The target is a PqqD family protein from Pseudomonadota, or possibly one domain of it. The site bound by the nanobody combines a stretch of beta strand with neighboring helices, offering exposed backbone, hydrophobic side chains and several charged groups. Every structure described here is a computer model of the two proteins together, and every outcome is a prediction drawn from such models, not a measurement.

Target sequence: MLELSTVVKRSSQQVACNLNDEVALLHLDSALYFGLQGVGAQIWSGLEEPRSVADICNDIVRDFDVAPAECRTDVIKFLASLQEAGLIEAVV

Starting nanobody, numbered sequentially along the chain rather than by an antibody scheme: ELQLVESGGGLVQAGGSLTVSCAASGFTKNPDLTGWSRQAPGKERELVAGIDRTGGETYADTVKGRFTISRDNAKNTLYLQMNSLKPEDTAMYYCARLDLISRRTGLGIWYWGQGTQVTVSG

Folding the sequences together gives this model.
Amino acid sequence: MLELSTVVKRSSQQVACNLNDEVALLHLDSALYFGLQGVGAQIWSGLEEPRSVADICNDIVRDFDVAPAECRTDVIKFLASLQEAGLIEAVV
Amino acid sequence: ELQLVESGGGLVQAGGSLTVSCAASGFTKNPDLTGWSRQAPGKERELVAGIDRTGGETYADTVKGRFTISRDNAKNTLYLQMNSLKPEDTAMYYCARLDLISRRTGLGIWYWGQGTQVTVSG
């Protein structure tokens, strides 16, 4: 599973389009479309460069009114879902 | 692999009926919301019908009384029965799913298939 020290990056197998506060994603292999908004869109936008789960959580706690423990739980679940979808990868 | 595959589209005469279906595979959880959206040429995509976790159904005003959404959780399949079809119903119909992570913040992921074409002539 993803841990706080895990560094993640966007997969090369996707294309993204920003529209207002939302992100639309297309996975090139599956041709499945994805939509992110609000907190999720902000997390995705912050992954222009690889980042650790801990750094992602720190940004979300700073920018949103969320308790750190709740943030860690939700961000890990969110990133795991993106990883399962092939939209992000863990960096070794 | 995650997939949402729509099928059952085709050409239908006005006043006719058609059922489209969506097979979901690779998902490990039931969706918080699943449903159908459609996009006609030159128009924005609109939500047509949805089912939430509790089985609550919602419909766009333009299809109420004519369309019925249903699902078979054992087969991971979503259906849209379309009756009394009108030329205005012509569109690409997309299966949609929302997986929420936090109801408080709205954190979650929408998923969409590639769609199935429904064409109503007449």

At the start, the binder engages the target mostly through its CDR3 loop. Its Ile101, Leu107 and Ile109 gather around the target's Phe78, and its Arg104 forms a salt bridge with target Glu70. Binder Trp110 and Trp112 make backbone hydrogen bonds with the target's strand at Gly35 and Tyr33, while binder Tyr111 rests against target Phe34. From the framework, Leu2, Leu4 and Gln114 touch target Ala85, Leu32 and Ala31, respectively. Each candidate makes one swap in the template, the best binder so far, and replaces it only by outperforming it in silico.

Swapping Ile109 to Asp in CDR3 makes predicted affinity fall sharply. The isoleucine lies where strand and helix meet, against the target's Leu36, Phe78, Ser81 and Leu82. With aspartate, the binder cannot be placed reliably. A likely reason is that a charged carboxylate must give up its surrounding water to enter this largely nonpolar patch and gets little in return. The template keeps Ile109.

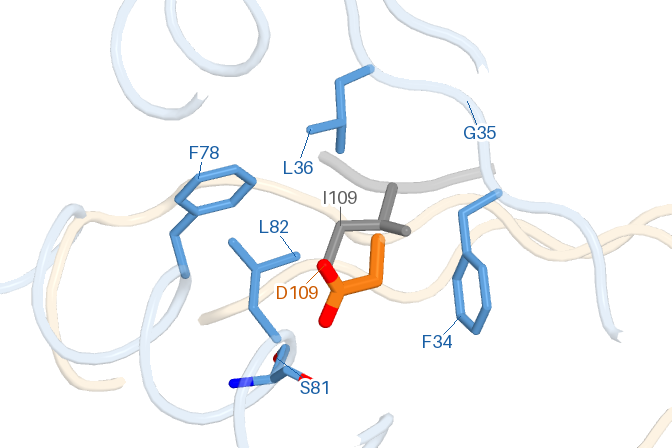
Ile109 to Asp, laid onto the earlier design's pose, with the old side chain gray, the new one orange and target residues, including Leu36, Phe78, Ser81 and Leu82, blue. These views use one predicted model apiece and draw its polar contacts as dashes; only those that persist from model to model count as bonds in the text.

With Thr105 to Val, also in CDR3, predicted binding is reduced. The threonine only grazes target Val39 and Val66, and the valine candidate has no dependable modeled position. Valine is about the same size but has a methyl in place of the hydroxyl, so that polar group may matter to the loop or its hydration. The threonine stays.

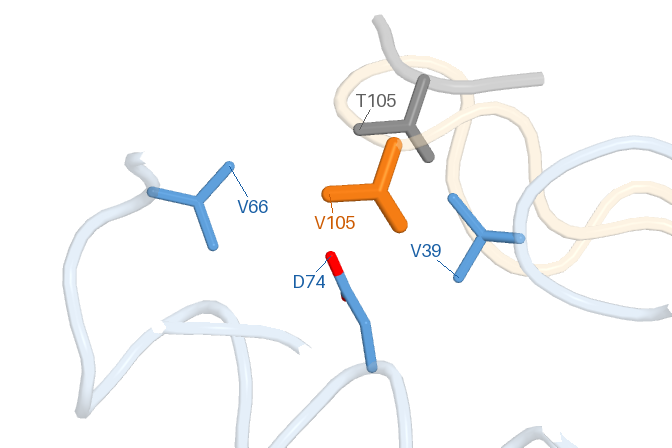
Thr105 to Val, shown with target Val39, Val66 and Asp74.

The candidate carrying Leu107 to Tyr is expected to be a much weaker binder. In the template, this CDR3 leucine fits among Val39, Asp74 and Phe78 on the target's helices. The tyrosine complex is too uncertain to read contacts from, but a longer, rigid ring with a polar tip plausibly overfills the space. Leucine is retained.

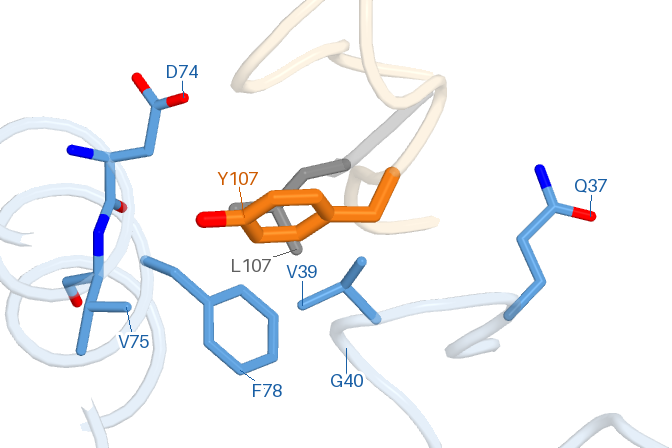
Leu107 to Tyr among target residues including Val39, Asp74, Val75 and Phe78.

Changing Arg103 to Glu leaves predicted binding essentially unchanged. Neither side chain holds a lasting contact with the target, which may be why even a charge reversal within CDR3 is tolerated. Elsewhere, binder Gln114 gains a hydrogen bond to the backbone of target Ala31, with no evident net benefit. The swap is not carried forward.

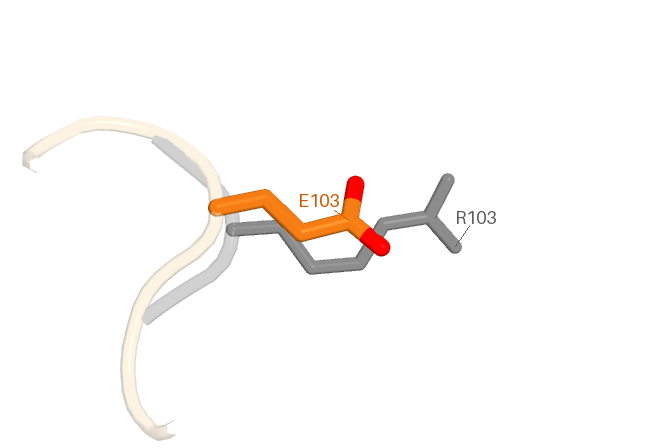
Arg103 to Glu, with no target residue close enough to draw.

Predicted affinity decreases with the swap of Ile101 to Lys in CDR3. The isoleucine leans on target Asp74, Lys77 and Phe78, whereas the lysine candidate settles into no convincing arrangement. Although lysine could in principle pair with the target's Asp74, it would also bring positive charge near Lys77 and remove a branched hydrophobic surface from Phe78. Those costs may dominate, and Ile101 remains.

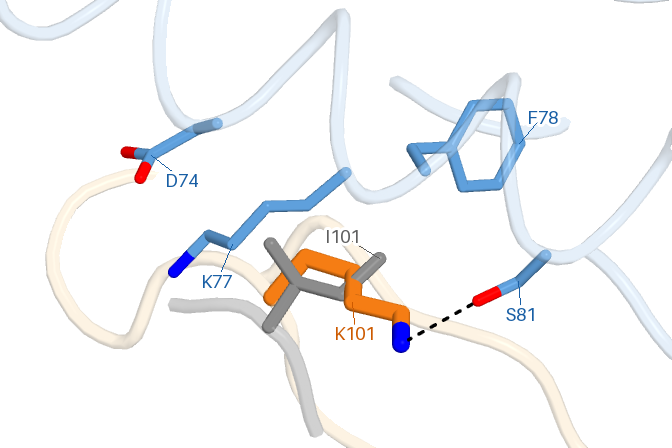
Ile101 to Lys beside target Asp74, Lys77, Phe78 and Ser81.

In CDR1, swapping Asn30 to Asp makes predicted affinity rise. Neither residue is in steady touch with the target, so the contacts do not explain the gain. Aspartate keeps nearly the same shape while adding a negative charge, which could influence the loop's conformation or the binder's overall electrostatics. This candidate becomes the template.

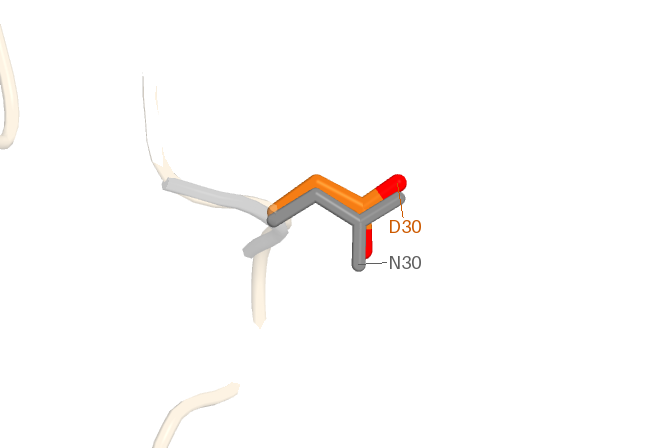
Asn30 to Asp, with no target residue within drawing range.

The Gly26 to Ser candidate, another CDR1 change, underperforms in silico. Both residues merely brush target Glu84, so the interface offers no clear cause. Glycine can adopt backbone angles that are strained for other residues, and the start of this loop may rely on that freedom. The template keeps its glycine.

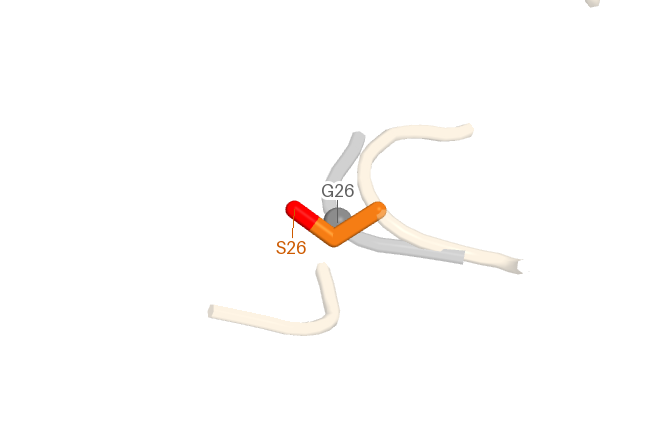
Gly26 to Ser in close-up, without any target residue near enough to show.

When the swap is Tyr111 to His, predicted binding is greatly reduced. This CDR3 tyrosine lies against target Phe34, between the binder tryptophans that pair with the target's strand. No trustworthy pose emerges for histidine. Its smaller, more polar ring probably covers the phenylalanine less well, which might also unsettle the adjacent backbone pairing. Tyr111 stays.

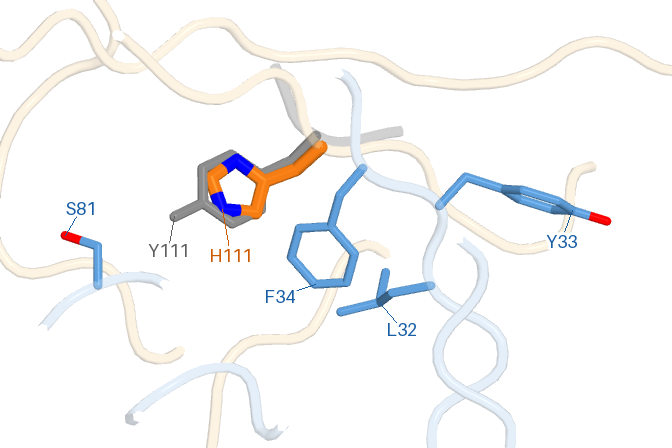
Tyr111 to His next to target Leu32, Tyr33, Phe34 and Ser81.

Predicted affinity increases on swapping Leu100 to Arg in CDR3. Neither residue makes a persistent contact with the target, but further along the loop, binder Thr105 now settles against target Val39. The benefit therefore seems indirect: arginine may shift the loop, or suit a position outside the interface better than a greasy leucine does. Arg100 joins Asp30 in the template.

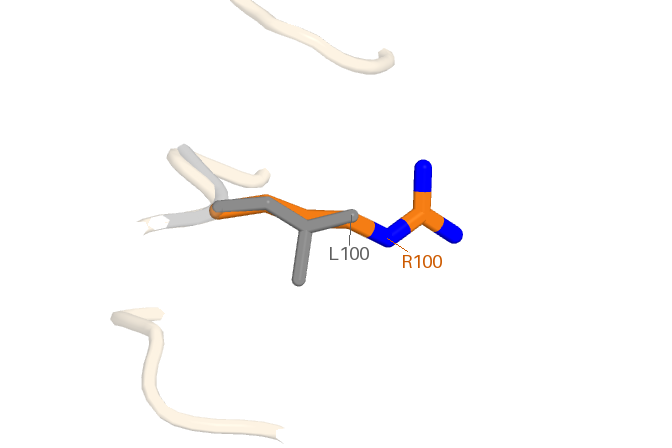
Leu100 to Arg, with the target too distant to be drawn.

With Ile109 to Val, the candidate underperforms in silico by a wide margin. In the current template the isoleucine touches target Leu36 and Phe78, and valine reaches the same partners. Valine is one carbon smaller, however, and may fill the space less snugly. Taken with the aspartate result, this suggests that the position needs both hydrophobicity and enough bulk. Isoleucine is kept.

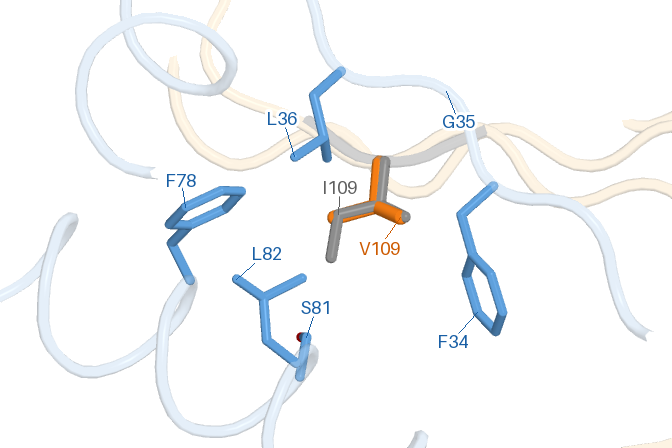
Ile109 to Val amid target residues including Phe34, Leu36, Phe78 and Leu82.

Swapping Thr58 to Tyr in CDR2 leaves predicted affinity about where it was. The threonine has no regular partner on the target, and the much larger tyrosine finds none either. An aromatic ring presumably adds little when it has no surface to lie against. The template is left as it is.

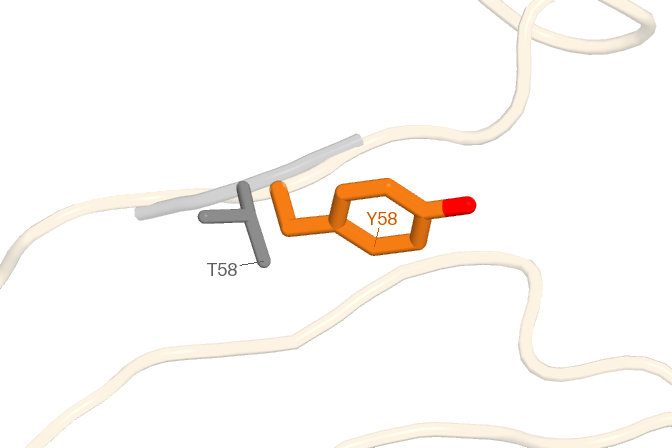
Thr58 to Tyr, with no target residue near enough to appear.

For Thr105 to Pro, predicted affinity falls steeply. The threonine's contact with target Val39 disappears, and binder Ile101 loses touch with target Asp74. Meanwhile, binder Gly106 gains backbone hydrogen bonds to target Val39 and Gly40, and binder Arg104 gains a salt bridge to target Asp74. Proline, like valine, lacks the hydroxyl, and it also constrains the backbone, perhaps forcing a loop shape whose cost outweighs the new bonds. Added contacts alone are thus a poor guide to the outcome, and Thr105 remains.

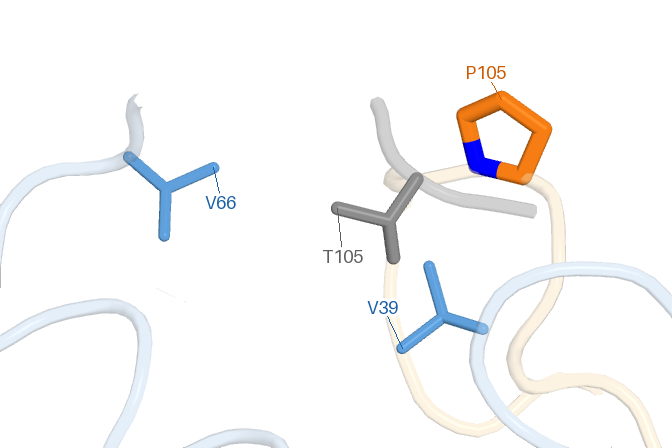
Thr105 to Pro alongside target Val39 and Val66.

Changing Ile101 to Val gives what is expected to be a weaker binder. Valine preserves the contacts with target Asp74, Lys77 and Phe78, while binder Ser102 comes against target Asp74 and binder Ile109 against target Phe34. No lost partner accounts for the decline. As at position 109, the shorter side chain may simply cover the same surface less fully. The swap is set aside.

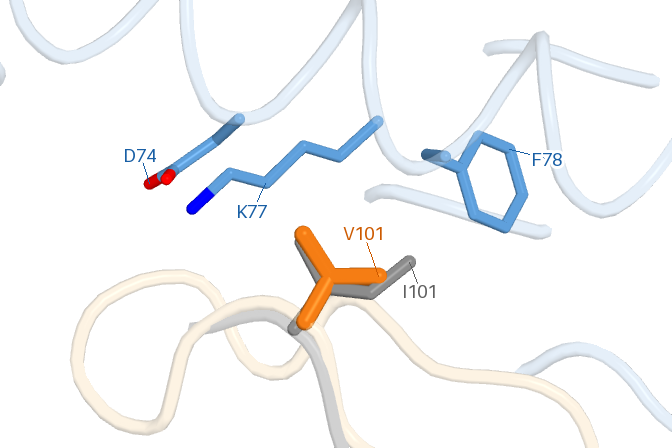
Ile101 to Val, drawn with target Asp74, Lys77 and Phe78.

With Gly108 to Ser in CDR3, predicted binding is improved. Glycine only skims target Gly35, Leu36 and Phe78, whereas serine forms a hydrogen bond with target Gln37. Nearby, binder Ser102 moves against target Asp74, and binder Arg104 adds close contact with target Glu70 and a salt bridge to Asp74, although binder Thr105 lets go of target Val39. The gain may come from the new hydrogen bond, the adjusted loop or both. Ser108 enters the template.

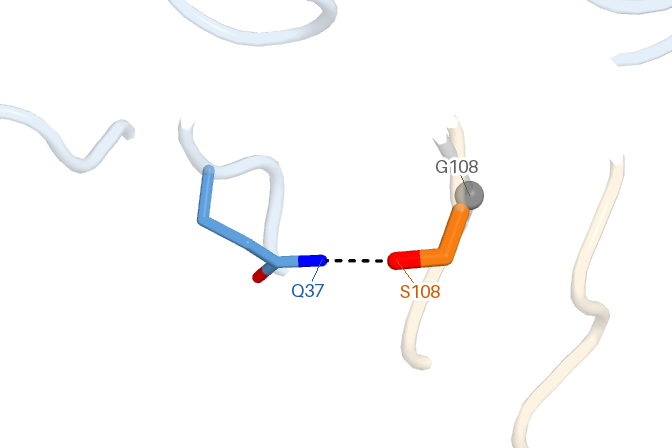
Gly108 to Ser beside target Gln37.

Predicted affinity decreases greatly when Ser102 is swapped to Tyr. In the template, this CDR3 serine sits close against target Asp74 and hydrogen bonds to it. The tyrosine candidate's placement is uncertain. Tyrosine also carries a hydroxyl, but at the far end of a bulky ring, so it probably cannot reproduce such a short-range interaction. Serine stays.

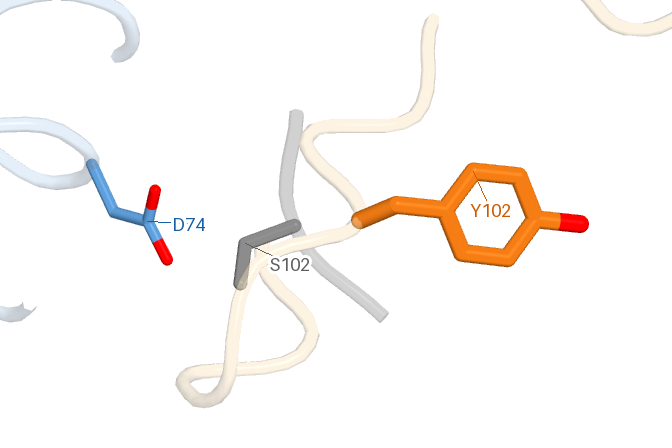
Ser102 to Tyr, shown with target Asp74.

The Ile101 to Asn candidate is expected to be a far weaker binder. Isoleucine now rests on target Lys77 and Phe78, and asparagine keeps only the contact with Phe78. Its polar amide is likely a poor match for an aromatic ring and the hydrocarbon stem of a lysine. Charged, smaller and polar replacements all point to a preference for ample nonpolar bulk here, and Ile101 is retained.

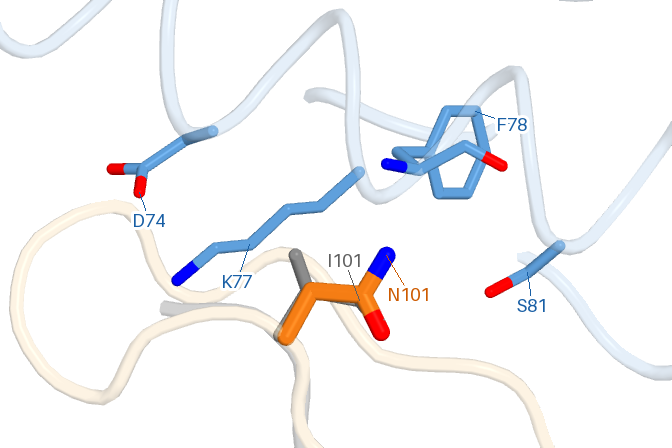
Ile101 to Asn near target Asp74, Lys77, Phe78 and Ser81.

Swapping Gly26 to Lys in CDR1 strongly reduces predicted binding. Despite its complementary charge, lysine forms no salt bridge with target Glu84 and makes only the glancing contact that glycine does. The contacts leave the loss unexplained, but since serine also underperforms in silico, this position may have little tolerance for a side chain. Gly26 remains.

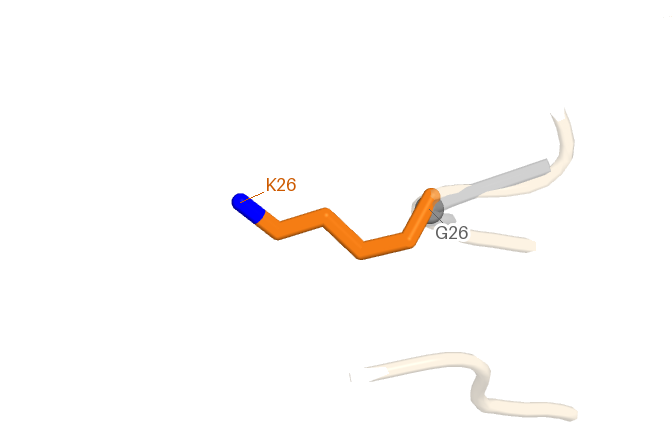
Gly26 to Lys, with no target residue close enough to include.

The best design overall carries Asn30 to Asp, Leu100 to Arg and Gly108 to Ser. Its predicted affinity is far higher than that of the starting nanobody, and its interface is modeled with confidence.

Final sequence: ELQLVESGGGLVQAGGSLTVSCAASGFTKDPDLTGWSRQAPGKERELVAGIDRTGGETYADTVKGRFTISRDNAKNTLYLQMNSLKPEDTAMYYCARLDRISRRTGLSIWYWGQGTQVTVSG

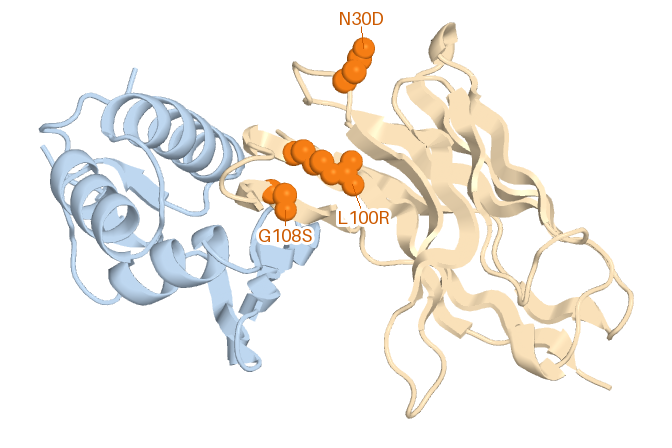
The whole final complex, with the target pale blue, the binder pale orange and the side chains that differ from the start as orange spheres.

Against this target, the predictions favor a binder whose CDR3 surrounds target Phe78 with well-fitted aliphatic side chains: isoleucine at 101 and 109, and leucine at 107. Beside that cluster, they favor tyrosine at binder position 111 against target Phe34. The flanking Trp110 and Trp112 pair with the target's strand through their backbones, and binder Leu2, Leu4 and Gln114 extend the interface, though no swap tests these residues.

The favored polar contacts come from small serines at binder positions 102 and 108, which hydrogen bond to target Asp74 and Gln37, while binder Arg104, also untested, bridges to target Glu70 and Asp74. Binder Asp30 and Arg100 are preferred without steadily touching the target, and the swaps at 58 and 103 make little difference. The predictions argue against shrinking either isoleucine or making it polar, putting bulky rings at 102 or 107, trading Tyr111 for histidine, replacing Thr105 with valine or proline, and adding a side chain at Gly26.